# Design review: a minibinder against HypA

The target was the hydrogenase maturation nickel metallochaperone HypA from Actinomycetes.

Target sequence: MNVEEDLLSVPPEDGYVDGNAVAGAMSLALGRDATTIVLECAECGDRHRVAETRVYLRCPGMVVRCPACSACEVLLVDRPRRLQLTLMSIRTLGLP

Starting binder: GKSLEELLEELREAAERIGSSNWQYFYFEYRKIVERREGAGSRILRELRRFHEVVSSADPEELSPDDREFLDIMKAIIEKAERR

Folding the sequences together gives this model.
Amino acid sequence: MNVEEDLLSVPPEDGYVDGNAVAGAMSLALGRDATTIVLECAECGDRHRVAETRVYLRCPGMVVRCPACSACEVLLVDRPRRLQLTLMSIRTLGLP
Amino acid sequence: GKSLEELLEELREAAERIGSSNWQYFYFEYRKIVERREGAGSRILRELRRFHEVVSSADPEELSPDDREFLDIMKAIIEKAERR
């Protein structure tokens, strides 16, 4: 066993925040309150609100992942000249 | 050329220079490529390639030198993993 293998042993539980971190940017991009949106993961079918997602910030952007299977659901690129929302592993995006 | 392991370490260092507290996300995701021996057709590689494309499409004047270095290392990892 070596030190490098030890570094690979555990998911980075500290590397994310909840989906409230992107709610503002998502609301701006979608033109409506994102906190009420229900996402359905295309990979596992789990349904969850934006706040329940796991968000990774400052990965030259923001990565929103399914809380159940970690599939990438949404990429947000929030730059001074451009706000871009890219849907990835999402089957449905439910508006109330 | 550099091994995937060497590129992974360079990616970690580049993430730290960007000043992101979320450097573990980059390291963890790319570590999955090494640990699981992900290759062409992998969902993880597809997601990372799409991520790279989306972020790289930003106005070049908005990308810092550190951002560009990080993206270059990402591309190298993705390409090397797809060739395995």

All structures and binding effects described here were inferred by computation, not observed in experiments.

## 1. Glu47→Asn

Against the target, the Glu47→Asn mutant was predicted to perform on par with the starting design. In binder helix 3, Glu47 had formed a salt bridge with target Arg65, hydrogen-bonded to the backbone of target Cys72, and touched that residue and Met88. Asn47 traded all this for a hydrogen bond to target Ser89, while binder Arg50 gained one to the backbone of target Leu87. The gains may have offset the losses, and the starting design remained the incumbent.

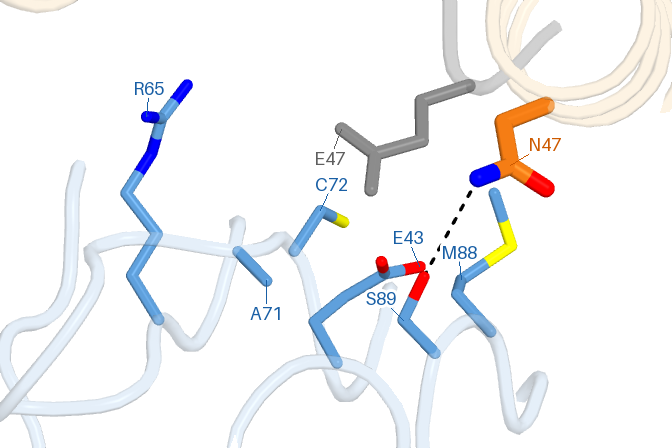
Glu47→Asn, with the old side chain gray, the new one orange, and target residues including Arg65, Cys72 and Ser89 blue. The close-ups each come from a single predicted structure, whose polar contacts are dashed; the text follows the consensus of the predictions, so the two can differ.

## 2. Glu16→Arg

Taken on its own, Glu16→Arg appeared to favor binding in the model. Neither side chain made steady target contact from this position in helix 1. Elsewhere, binder Asp59 and Glu62 came against target Arg79, and binder Leu71 against target Pro60. The charge reversal presumably acted indirectly, though the contacts did not show how. Arg16 was carried forward.

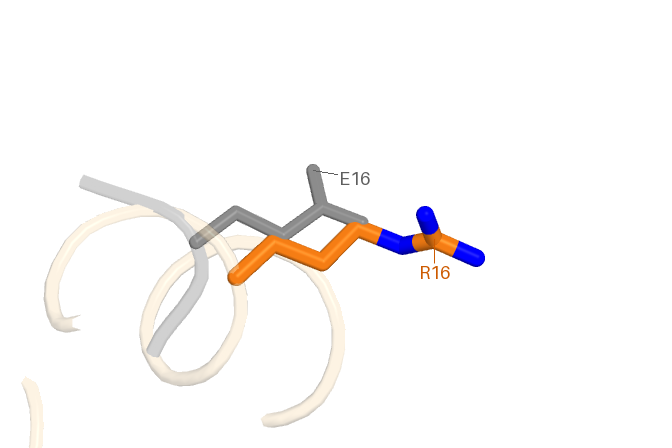
Glu16→Arg, with no target residue near enough to be drawn.

## 3. Asp59→Glu

With Asp59→Glu, modelled binding to the target dropped. Asp59, in a binder loop, had rested against target Arg79, which the longer glutamate only grazed. The binder shifted, and its Glu47 lost its bonds to target Arg65 and Cys72 while nearing the like charge of target Glu43. Extra length seemed disruptive even with the charge preserved, and Asp59 stayed.

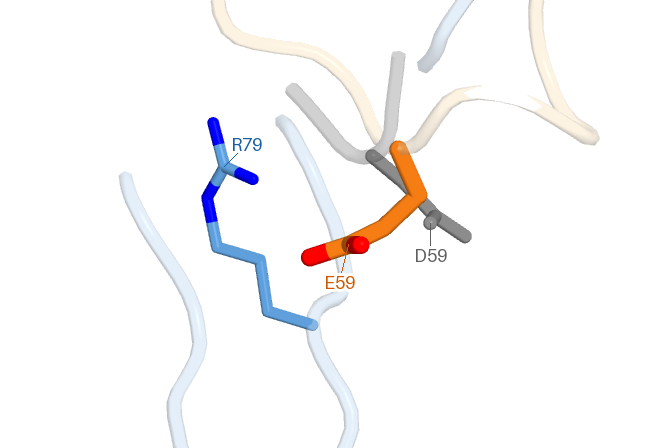
Asp59→Glu beside target Arg79, with the old binder laid onto the new pose.

## 4. Glu47→Asp

When the binder carried Glu47→Asp, its predicted affinity fell. The shorter acid kept its contacts with target Cys72 but lost the salt bridge to target Arg65. Asparagine had given up that bridge without penalty, so the cause may instead have been an uncompensated shift in pose, which parted binder Ile18 from target Arg58 and binder Leu71 from target Pro60. The incumbent stood.

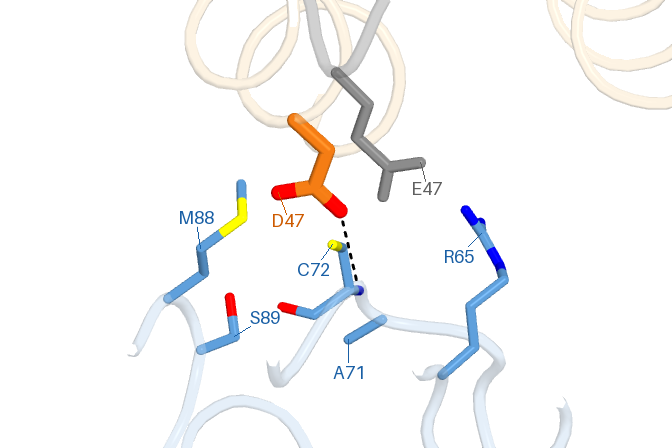
Glu47→Asp among target Arg65, Cys72 and Met88.

## 5. Ser20→Thr

The Ser20→Thr mutant performed worse than the incumbent in the prediction. From the loop before binder helix 2, Ser20 had hydrogen-bonded to the backbone of target Arg58. Thr20 made no lasting contact, and binder Arg43 and Asp59 left target Ala71 and Arg79, respectively. The added methyl group may have suited this loop poorly, and serine was kept.

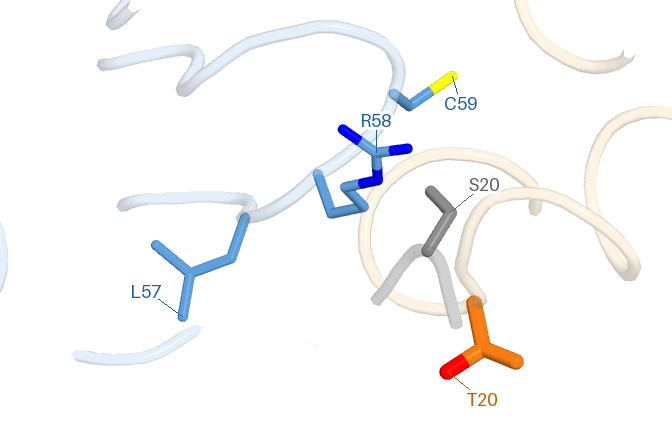
Ser20→Thr beside target Leu57, Arg58 and Cys59.

## 6. Gln24→Arg

By itself, Gln24→Arg appeared binding-neutral in the calculation. Gln24, in helix 2, had no steady partner in the incumbent, whereas the longer arginine reached target Leu8. That gain was perhaps cancelled as binder Arg43 lost target Ala71 and binder Leu71 lost target Pro60. The swap was not adopted.

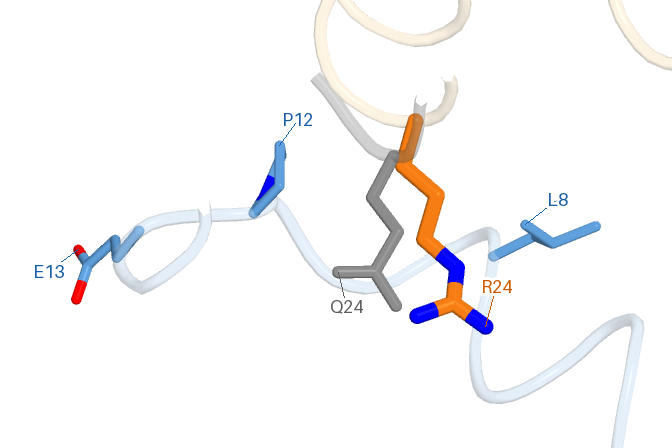
Gln24→Arg near target Leu8, Pro12 and Glu13.

## 7. Asp67→Trp

Asp67→Trp was tried, and binding dropped, according to the model. Asp67, in binder helix 4, had lain against target Pro60. The mutant could not be placed reliably on the target, so crowding by the bulky indole remained only a guess. Asp67 was retained.

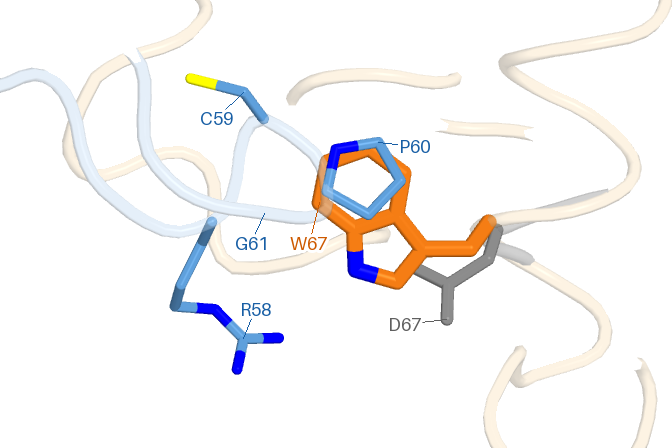
Asp67→Trp near target Cys59, Pro60 and Gly61, with the mutant laid onto the earlier design's pose.

## 8. Tyr25→Lys

With Tyr25→Lys in the binder, its expected affinity rose. In helix 2, Tyr25 had touched target Pro12 and Arg65, hydrogen-bonding to the latter. Lys25 instead met target Asp14, a plausible charge match although no salt bridge appeared. The pose moved, bringing binder Trp23, Glu29 and Ile33 against target Pro60, Tyr56 and Ser70, respectively. The benefit may have come from this reseating as much as from lysine itself. The mutant became the incumbent.

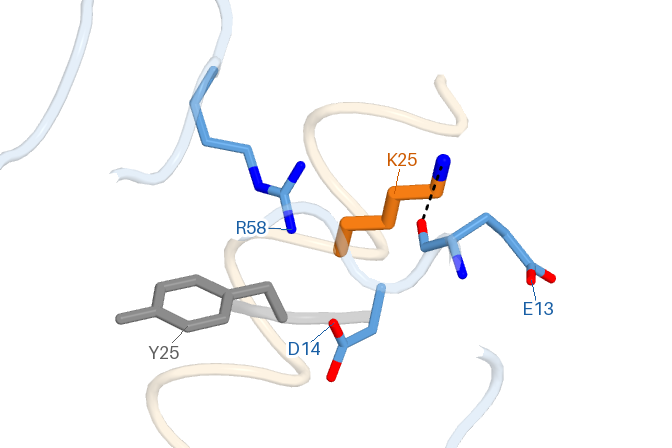
Tyr25→Lys near target Glu13, Asp14 and Arg58, with the old binder laid onto the new pose.

## 9. Ala58→Phe

Against the target, the Ala58→Phe mutant was predicted to perform far better than the incumbent. In the loop after binder helix 3, alanine had scarcely reached target Val77 and Arg79. The phenyl ring lay against both and against target Arg82, probably covering the valine and the arginines' nonpolar stems.

The binder also resettled, giving up the new contacts of its Trp23, Glu29 and Ile33. Its Ser20 hydrogen-bonded to the backbone of target Arg58, and its Ser21 paired backbone to backbone with target Leu57. Phe58 joined Arg16 and Lys25 in the incumbent.

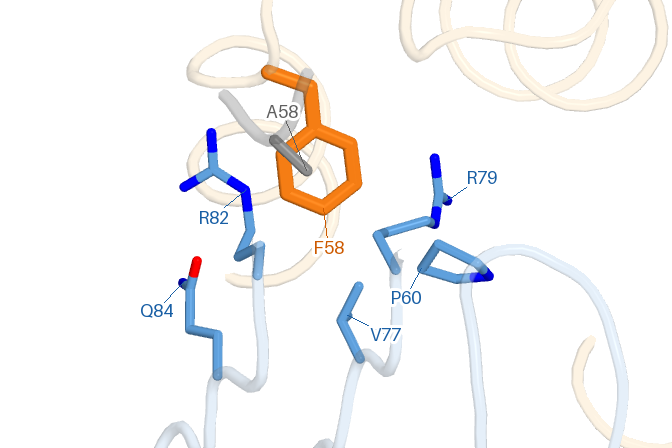
Ala58→Phe among target Val77, Arg79 and Arg82.

## 10. Ser20→Ala

Taken alone, Ser20→Ala appeared to disfavor modelled binding strongly. Alanine still touched target Arg58 but had no hydroxyl to bond with its backbone. Farther away, binder Arg50 lost its hydrogen bond to target Leu87. The hydroxyl likely helped anchor the loop in a way that simple contact could not, and Ser20 stayed.

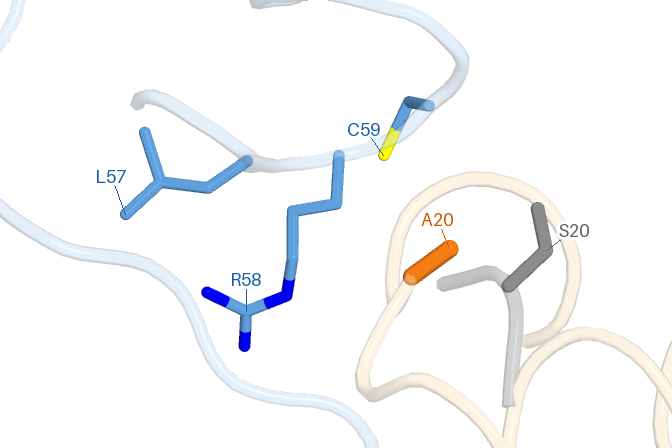
Ser20→Ala beside target Leu57, Arg58 and Cys59.

## 11. Phe58→Glu

After the Phe58→Glu swap, computed binding dropped sharply. Glutamate formed a salt bridge with target Arg79 but gave up target Val77 and Arg82, and the backbone pairing of binder Ser21 with target Leu57 disappeared. Despite its arginines, this patch seemed to reward broad nonpolar coverage over a complementary charge at this position. Phe58 was kept.

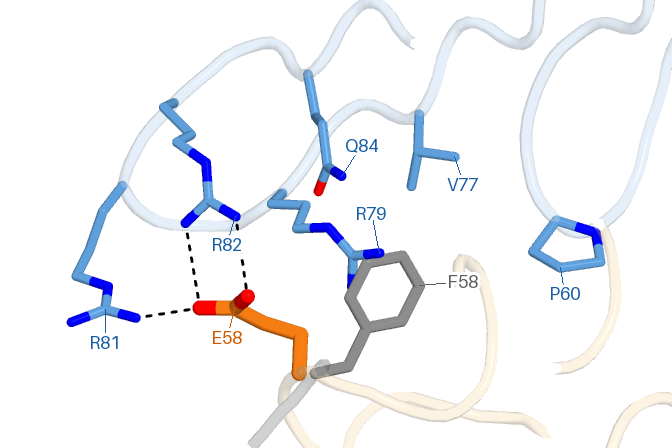
Phe58→Glu among target Val77, Arg79 and Arg82.

## 12. Ser21→Gln

When the binder carried Ser21→Gln, its predicted affinity fell. At the start of helix 2, Ser21 had touched target Gly15 and bonded to the backbone of target Leu57 through both its own backbone and its side chain. Glutamine held none of these contacts, and in the shifted pose binder Ser20 also let go of target Arg58. A longer side chain probably hindered the close approach of the backbones. The incumbent was unchanged.

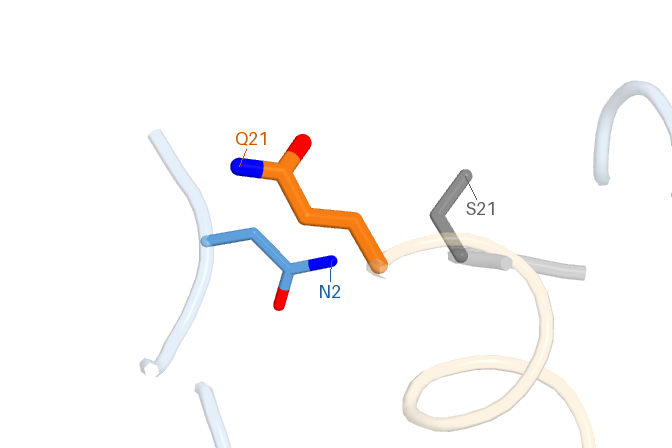
Ser21→Gln near target Asn2, with the old binder laid onto the new pose.

## 13. Phe51→Tyr

The Phe51→Tyr mutant was computed to perform far worse than the incumbent. From helix 3, Phe51 had nestled among target Val63, Cys72, Leu75 and Met88. Tyrosine kept Val63 and Leu75 and hydrogen-bonded to the backbone of target Pro60, but the pose changed and binder Ser21 and Asn22 lost their pairing with target Leu57. Satisfying a hydroxyl in this nonpolar site may have pulled the binder out of register. Phe51 remained.

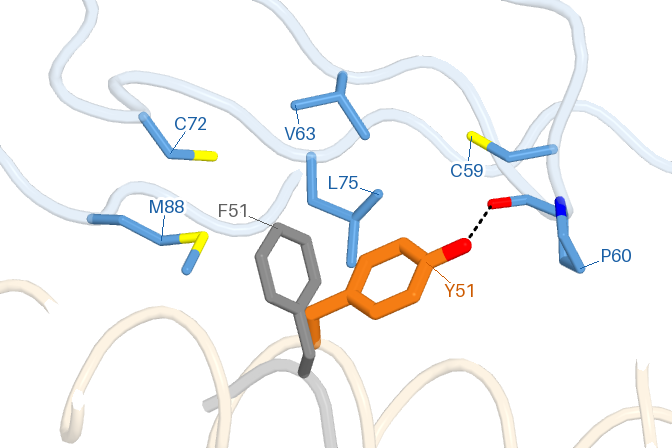
Phe51→Tyr among target Pro60, Val63, Cys72, Leu75 and Met88.

## 14. Arg43→Leu

On its own, Arg43→Leu appeared to disfavor binding in the model. Both helix 3 side chains touched target Glu43 and Ala71, and leucine removed a positive charge close to target Arg65. Yet the binder moved, and its Ser20 and Ser21 lost backbone-directed bonds to target Arg58 and Leu57, respectively. Those distant losses may have outweighed any relief from repulsion, and the swap was discarded.

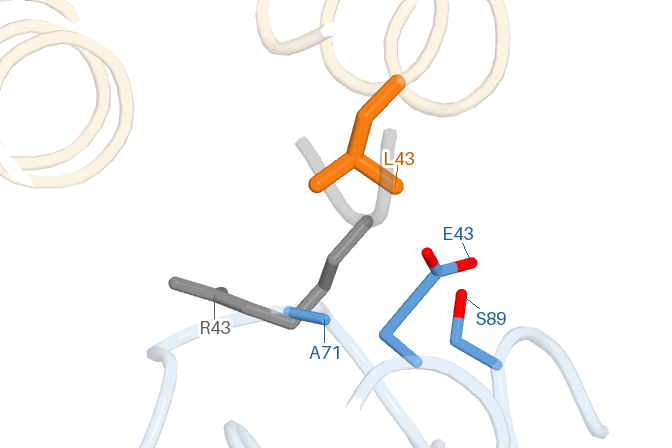
Arg43→Leu near target Glu43, Ala71 and Ser89, with the old binder laid onto the new pose.

## 15. Ser20→Thr

Ser20→Thr was tried again, now alongside Lys25 and Phe58, and predicted binding dropped. This time threonine preserved both the contact with target Arg58 and the hydrogen bond to its backbone. Binder Ser21 gained a bond to target Gly15, while binder Arg50 lost its bond to target Leu87. The contacts did not clearly explain the decline, but a hydroxyl alone seemed insufficient. Serine stayed.

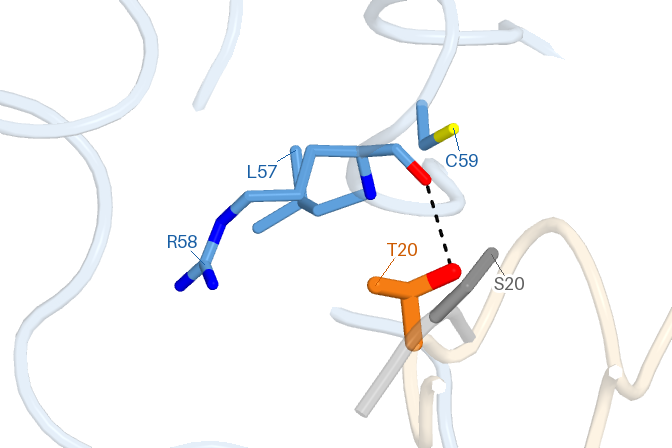
Ser20→Thr beside target Leu57, Arg58 and Cys59.

## 16. Trp23→Glu

With Trp23→Glu in the binder, its modelled affinity fell. Trp23, in helix 2, had leaned on target Cys59 and hydrogen-bonded to its backbone, whereas glutamate only brushed it. Binder Phe51 also traded target Cys72 for Pro60. Losing the indole's broad surface and hydrogen-bond donor was a plausible cause, and Trp23 was retained.

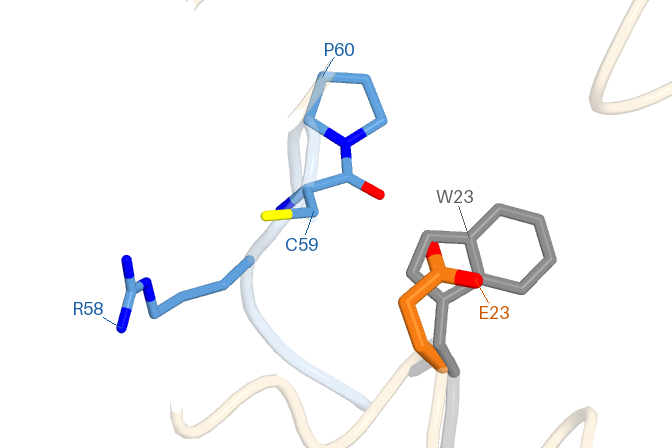
Trp23→Glu beside target Arg58, Cys59 and Pro60.

## The final design and what HypA wanted

The best design carried Glu16→Arg, Tyr25→Lys and Ala58→Phe. It was predicted to bind far better than the start, with a confidently modelled interface.

Final binder: GKSLEELLEELREAARRIGSSNWQKFYFEYRKIVERREGAGSRILRELRRFHEVVSSFDPEELSPDDREFLDIMKAIIEKAERR

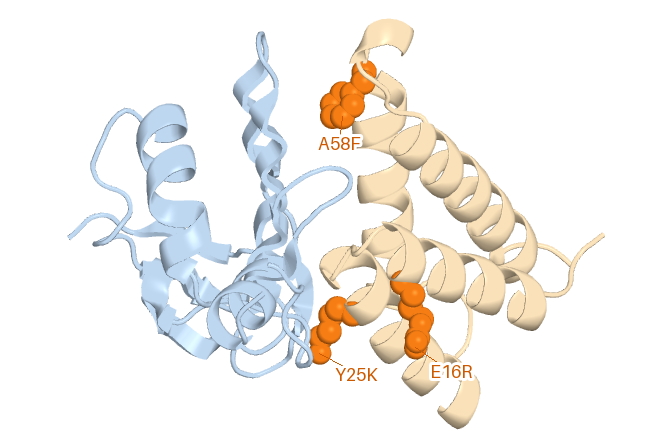
The final complex, with the target pale blue, the binder pale orange, and the side chains changed from the start as orange spheres.

The predictions favored phenylalanine at two binder positions: 51, against target Val63, Cys72, Leu75 and Met88, and 58, across target Val77, Arg79 and Arg82. They also favored a close, hydrogen-bonded fit along the target backbone from Leu57 to Cys59. That fit drew on small serines at binder positions 20 and 21, tryptophan at 23, and Asn22, which was never swapped.

Binder Arg16 and Lys25 were preferred for less certain reasons. Arg16 made no steady contact, and Lys25 ended against target Tyr56 and Arg65, no longer at Asp14. Binder positions 24 and 47 tolerated arginine and asparagine, respectively, in earlier designs.

The predictions weighed most heavily against adding a hydroxyl at binder position 51, placing an acid at 58, or removing the hydroxyl at 20. They also disfavored Arg43→Leu, Asp67→Trp and the seemingly conservative Ser20→Thr, Glu47→Asp and Asp59→Glu. Overall, they favored preserving the aromatic contacts and backbone pairing over gaining an isolated salt bridge or hydrogen bond.